# Designing a minibinder against a DUF6530 family protein

The target is a DUF6530 family protein from Moraxella osloensis.

Target sequence: MDIPNHLSHKPVVKLENYADIDGMHAGKTDAVGLSIGLSQWGDEELSAKVWRHTDTRWSRQSEELPIHRVIDLTSMVCAAIYYADHAKLPEHSNLDISLANNKEYIAQLKKLIQENRPHLETSINNLKQILQQL

Starting binder sequence: VDLAKLLDDDDVNIFYFEKDGKGYLLVVKKLSDGRFLVVIVEVDENLNLKVRWQDVISVEALKQKMRELGVDPDSFVYNPDLDKFIDELVEKLQ

Every structure and binding outcome described here is a computational prediction, not a measurement.

## Step 1: D74A

Could the binder change D74A weaken the interaction with the target?

Result: Unlikely; predicted binding stays similar, and the starting design remains the baseline.

In a binder loop, D74 rests against target P66 and hydrogen-bonds through its backbone to target R69. Alanine only grazes that patch, and binder N13 loses its bond to the backbone of target S62. The aspartate appears dispensable.

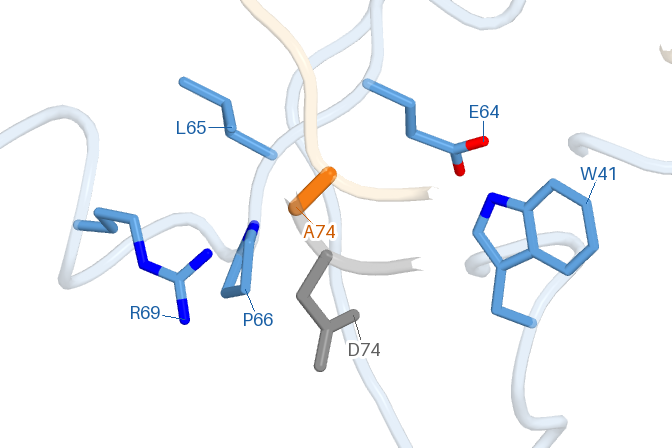
D74A near target W41, P66 and R69, with the old side chain in gray, the new one in orange and target residues in blue. In every panel, a dashed line is a polar contact in that particular model; the description keeps to bonds found in a majority of the models.

## Step 2: L7D, F36K and N79M

Is the combination of L7D, F36K and N79M an upgrade?

Result: No, a predicted downgrade. The baseline stays.

In the baseline, binder L7 and N79 use their backbones to bond to target R60 and Q61, while F36, in the third strand, lies against target W41. The variant cannot be placed reliably on the target. Putting charges in place of hydrophobic side chains may be costly, but no single change can be blamed.

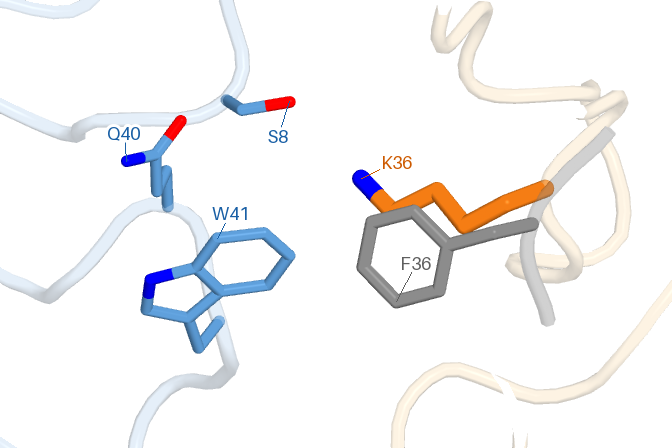
F36K with target S8, Q40 and W41.

## Step 3: K63R and I86F

Do K63R and I86F leave binding increased, decreased or unchanged?

Result: Essentially unchanged in the prediction, so neither is kept.

K63, in the binder's second helix, hardly reaches target E45. Arginine forms a salt bridge with it and bonds to the backbone of target W41. In the third helix, F86 leans on target R60 as isoleucine did. Meanwhile, binder D8 and D10 lose salt bridges to target R60 and R57, respectively, so gains and losses may cancel.

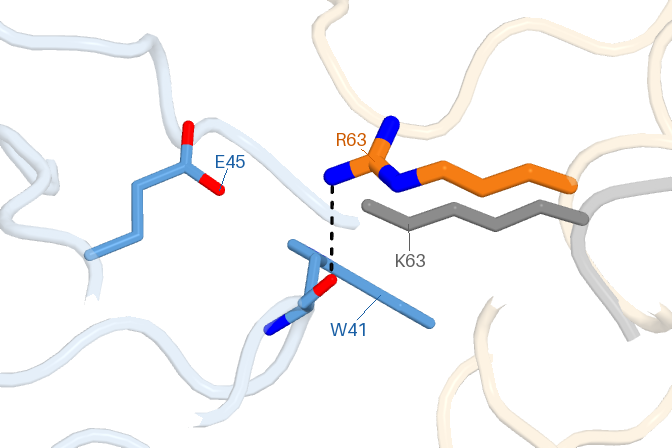
K63R with target W41 and E45.

## Step 4: N13E, N79L and D83Y

Are N13E, N79L and D83Y bad news for binding?

Result: Yes, predicted binding suffers, and the changes are dropped.

N13, in the binder's first strand, hydrogen-bonds to target Q40 and the backbone of S62. Binder N79 bonds to target Q61, and D83, in the third helix, to target S59 and the backbone of R60. The variant has no dependable bound arrangement. Disturbing this polar network is a plausible cause, though the individual effects are unknown.

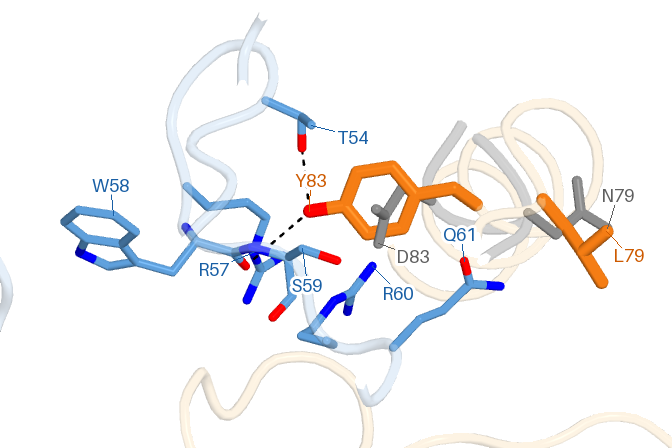
D83Y and N79L with target S59, R60 and Q61.

## Step 5: D8W, I14D and D83Y

Could D8W, I14D and D83Y weaken the interaction?

Result: Yes, they likely weaken it. The baseline holds.

D8, in the binder's first helix, forms salt bridges with target R57 and R60. Binder I14 pairs backbone to backbone with target R60 and lies against it, while D83 also bonds to that arginine's backbone. The modelled placement is again uncertain. All three changes alter the surroundings of target R60, which may not accommodate bulky rings together with the loss of a hydrophobic neighbour.

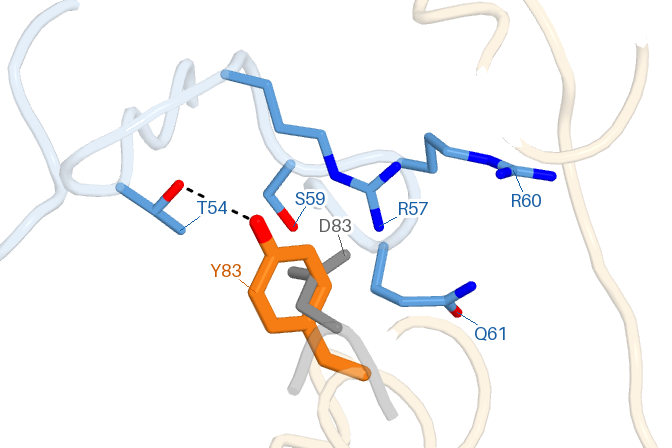
D83Y with target R57, S59, R60 and Q61.

## Step 6: D10E and K30R

Is the pair D10E and K30R an upgrade?

Result: Yes, a predicted upgrade, and this design becomes the baseline.

In the binder's second strand, K30 simply touches target S8. Arginine keeps that contact, bonds to the backbones of target S39 and Q40, and forms a salt bridge with target D43. Its guanidinium group is well suited to serving several acceptors at once. In a binder loop, E10 trades the aspartate's salt bridge with target R57 for a hydrogen bond to target H6. The arginine's network is an appealing explanation, but either change could contribute.

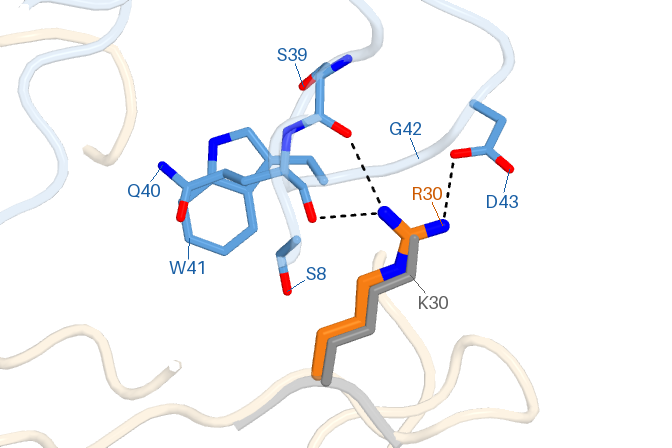
K30R with target S8, S39, Q40 and D43.

## Step 7: F76Q and N79D

How would you classify binding after F76Q and N79D: increased, decreased or unchanged?

Result: Increased, according to the prediction. Both changes carry forward.

Binder F76 lies in a loop against target Q61, S62 and E63, a polar stretch. Glutamine stays against Q61 and adds a hydrogen bond to the backbone of S62, which phenylalanine's ring cannot supply. Binder D79 preserves the backbone bond to target Q61, and its charge may suit this arginine-rich region. The pair shares the credit.

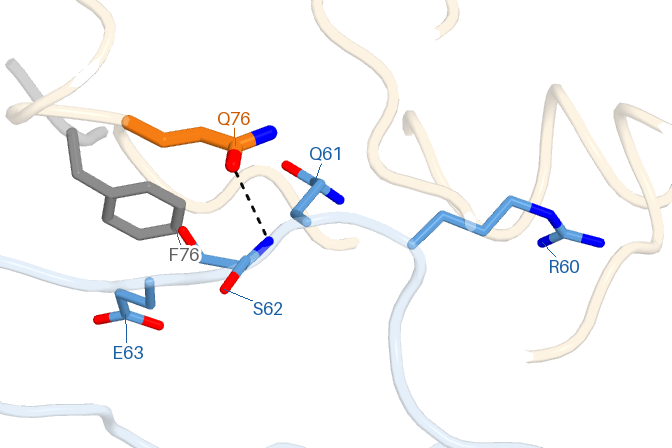
F76Q with target Q61, S62 and E63.

## Step 8: D83E

Does D83E spell trouble for binding?

Result: No, it is good news: predicted binding rises, and E83 joins the baseline.

By now, binder D83 hydrogen-bonds to target S59 and Q61 and to the backbone of R60, with which it also forms a salt bridge. Glutamate retains these links and settles against R60, while giving up contact with target T54 and a bond from its own backbone to R60. The extra methylene probably lets the same charge reach its partners more comfortably.

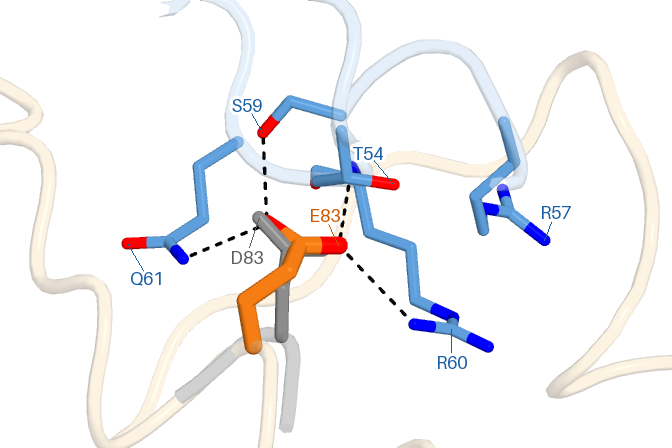
D83E with target T54, S59, R60 and Q61.

## Step 9: L62F

Might L62F weaken the interaction?

Result: Yes, it is predicted to, so leucine stays.

L62, in the binder's second helix, is among the side chains surrounding target W41. Phenylalanine also touches the tryptophan, but binder V59 and K63 lose contact with it, and binder N13 loses its bond to target S62. The larger ring seems to crowd a pocket that leucine already fills well.

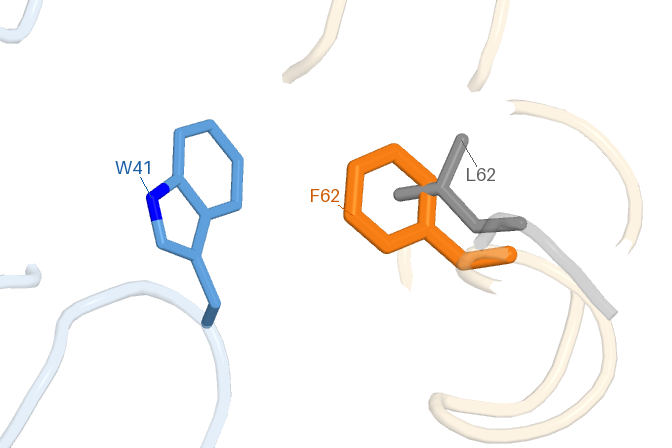
L62F with target W41.

## Step 10: D8N and D74R

Do D8N and D74R amount to an upgrade?

Result: No, the model indicates a downgrade. The baseline is retained.

Binder N8 keeps the backbone bond to target R57 but, being neutral, loses the salt bridges to R57 and R60. Binder R74 stays against target P66 and gains a salt bridge with target E45, while losing the backbone bond to R69. Binder K63 also leaves target W41. This step alone cannot say which change is responsible.

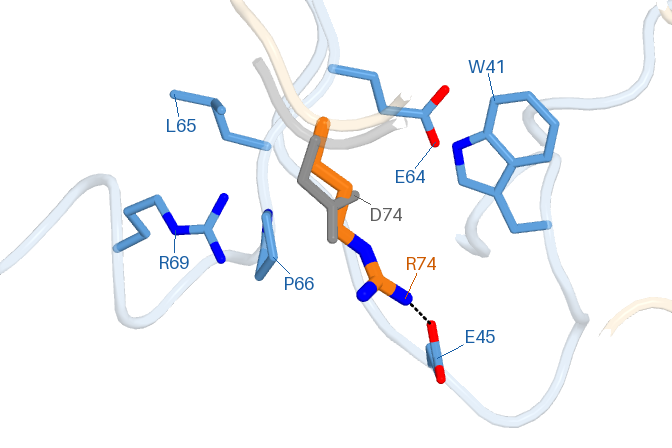
D74R with target E45, P66 and R69.

## Step 11: L7M, P73V and Q76R

Is binding increased, decreased or unchanged by L7M, P73V and Q76R?

Result: Decreased in the prediction, and none is adopted.

Binder M7 retains the backbone bond to target R60, and V73, in a loop, touches target W41 as proline did. Binder R76 bonds to the backbones of target R60 and Q61 in place of S62. Elsewhere, binder K63 and M66 come away from target W41, and K63 loses its salt bridge to target E45. A looser fit around the tryptophan may explain the decline.

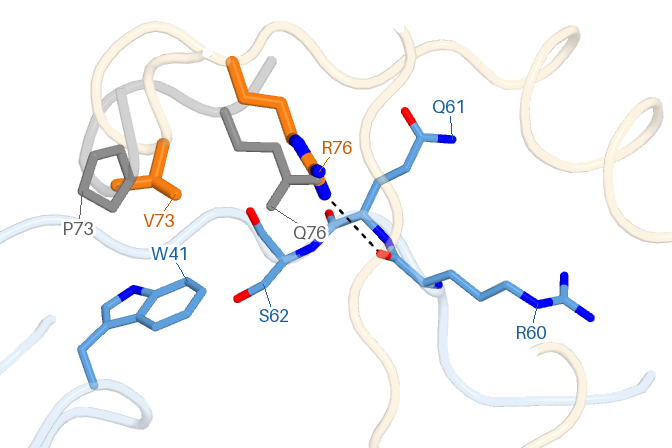
Q76R and P73V with target W41, R60, Q61 and S62.

## Step 12: D8N, V28I and F85M

Are D8N, V28I and F85M bad news for binding?

Result: No, predicted binding improves, and all three enter the baseline.

V28, in the binder's second strand, only skims target W41. Isoleucine, one carbon larger, makes firm contact and plausibly fills a gap. Binder N8 again gives up its salt bridges to target R57 and R60, so these appear nonessential. Position 85, in the third helix, has no stable target contact before or after, so any effect there is probably indirect. No change is isolated.

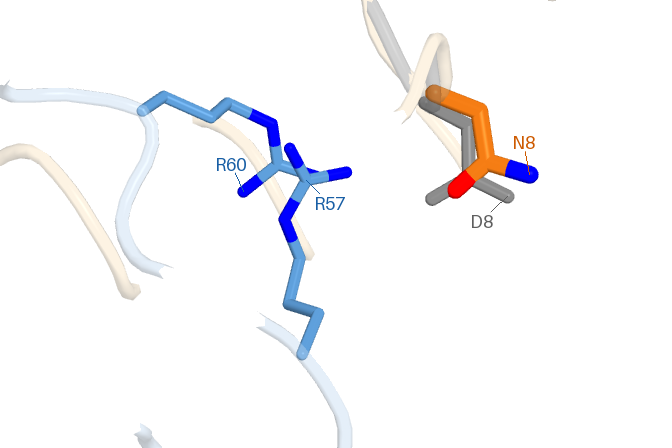
D8N with target R57 and R60.

## Step 13: D11S, I14Q and V90E

Could D11S, I14Q and V90E weaken the interaction?

Result: Yes, they likely weaken it greatly. The baseline stands.

In a binder loop, D11 sits against target L7 and S8 and hydrogen-bonds to the side chain and backbone of S8. Serine scarcely reaches either residue. Binder Q14 preserves the backbone pairing with target R60, and E90, in the third helix, adds salt bridges to target R57 and R60. Binder N8 and D9, however, lose their backbone bonds to target R57. Losing the D11 anchor may matter, as may making a hydrophobic strand position polar.

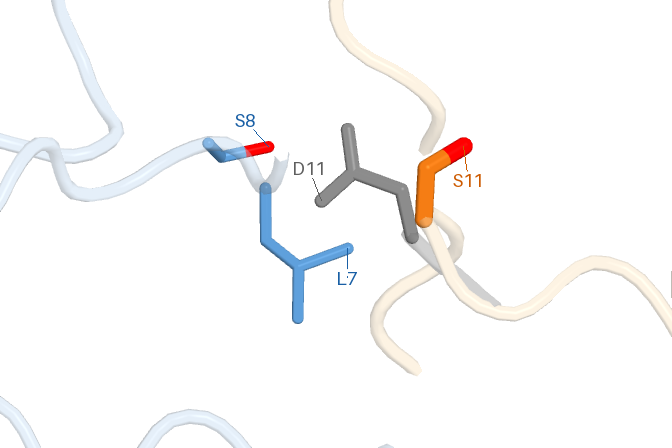
D11S with target L7 and S8.

## Step 14: P73V

Is P73V an upgrade by itself?

Result: No, it is a predicted downgrade, and proline is kept.

Binder P73 now both touches target W41 and bonds to it through the backbone. Valine keeps only the nonpolar contact. Binder K63 leaves the tryptophan, and N13 loses its bonds to target Q40 and S62, although binder D74 gains a salt bridge with target R69. Proline's rigid ring probably holds this loop in a useful shape, which would also fit step 11.

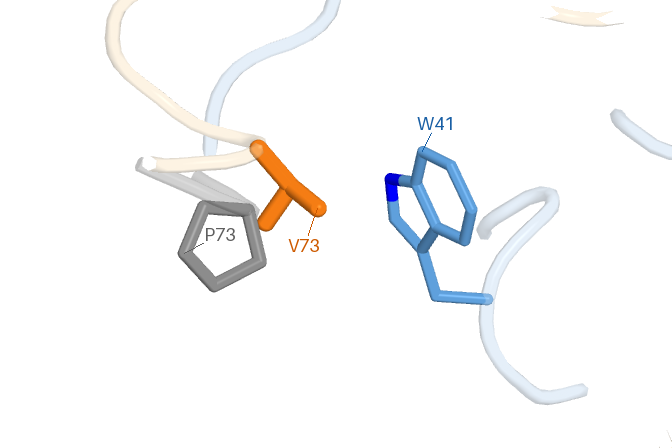
P73V with target W41.

## Step 15: D74R

Does D74R alone leave binding increased, decreased or unchanged?

Result: Sharply decreased in the prediction. The baseline keeps D74.

Arginine retains the aspartate's contacts with target P66 and R69 and adds a salt bridge to target E45. Yet binder V59, K63 and M66 all lose contact with target W41. Since alanine is tolerated in step 1, the likely problem is arginine's bulk or positive charge, which may displace the binder's second helix.

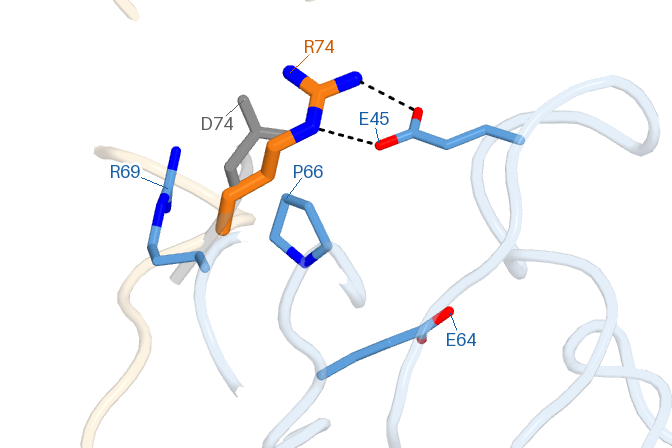
D74R with target E45, P66 and R69.

## Step 16: L7M and D74R

Is pairing L7M with D74R bad news for binding?

Result: Yes, predicted binding suffers badly, and both are discarded.

Binder M7 bonds through its backbone to target R60, just as leucine does. Binder R74 again reaches target E45, while binder K63 loses its own salt bridge to that residue and, along with V59, separates from target W41. The resemblance to step 15 points to D74R, which may compete with K63 for the same acid.

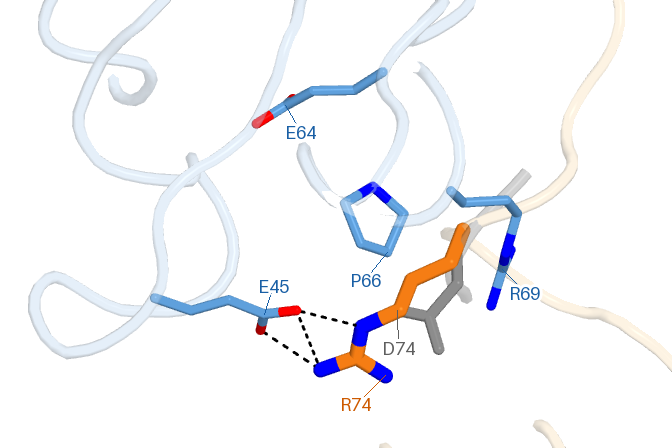
D74R with target E45, E64, P66 and R69.

## Step 17: V59M and P73V

Could V59M and P73V weaken the interaction?

Result: Yes, weaker binding is expected. The baseline is unchanged.

M59, in the binder's second helix, touches target W41 as valine did, while V73 again lacks proline's backbone bond to it. Binder K63 and M66 lose contact with the tryptophan, and K63 loses its salt bridge to target E45. P73V is unfavourable alone, and methionine evidently does not make up for it.

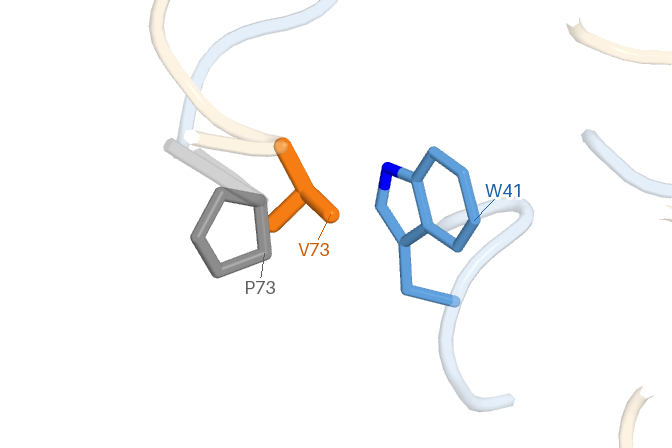
P73V with target W41.

## The resulting design

The best design overall comes from step 12 and carries D8N, D10E, V28I, K30R, F76Q, N79D, D83E and F85M. It is predicted to bind far better than the starting design, with a confidently modelled interface.

Final binder sequence: VDLAKLLNDEDVNIFYFEKDGKGYLLVIKRLSDGRFLVVIVEVDENLNLKVRWQDVISVEALKQKMRELGVDPDSQVYDPDLEKMIDELVEKLQ

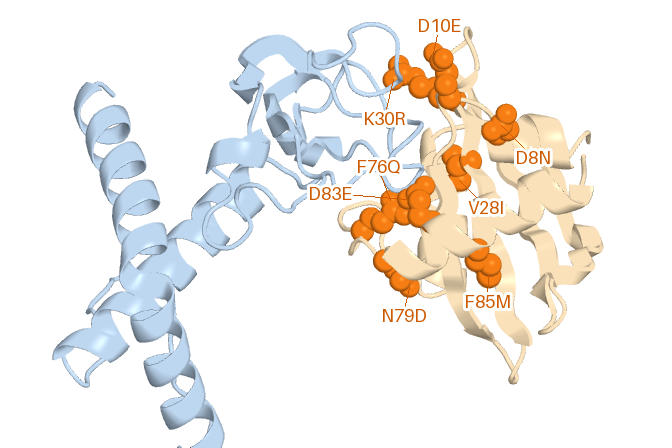
The whole final complex, with the target in pale blue, the binder in pale orange and side chains that differ from the start as orange spheres.

## What this target wants from a binder

The predictions favor a snug, largely hydrophobic pocket for target W41, built from binder F15, I28, F36, V59, L62, K63, M66 and P73. Leucine is preferred to phenylalanine at 62, and proline to valine at 73.

Along target S59 to S62, they favor backbone pairing through binder I14, nonpolar support for target R60 from V12 and I86, and acids at 83 and 87, with glutamate better than aspartate at 83. Polar N13, Q76 and D79 supply further hydrogen bonds. Nearby, binder R30 engages target S39, Q40 and D43, while E10 and D11 hold target H6 to S8, though none of these is tested alone.

The predictions argue against arginine at binder position 74 and, less certainly, against tyrosine at 83 or a shortened side chain at 11. Above all, they disfavor gaining a salt bridge at the expense of the fit around target W41.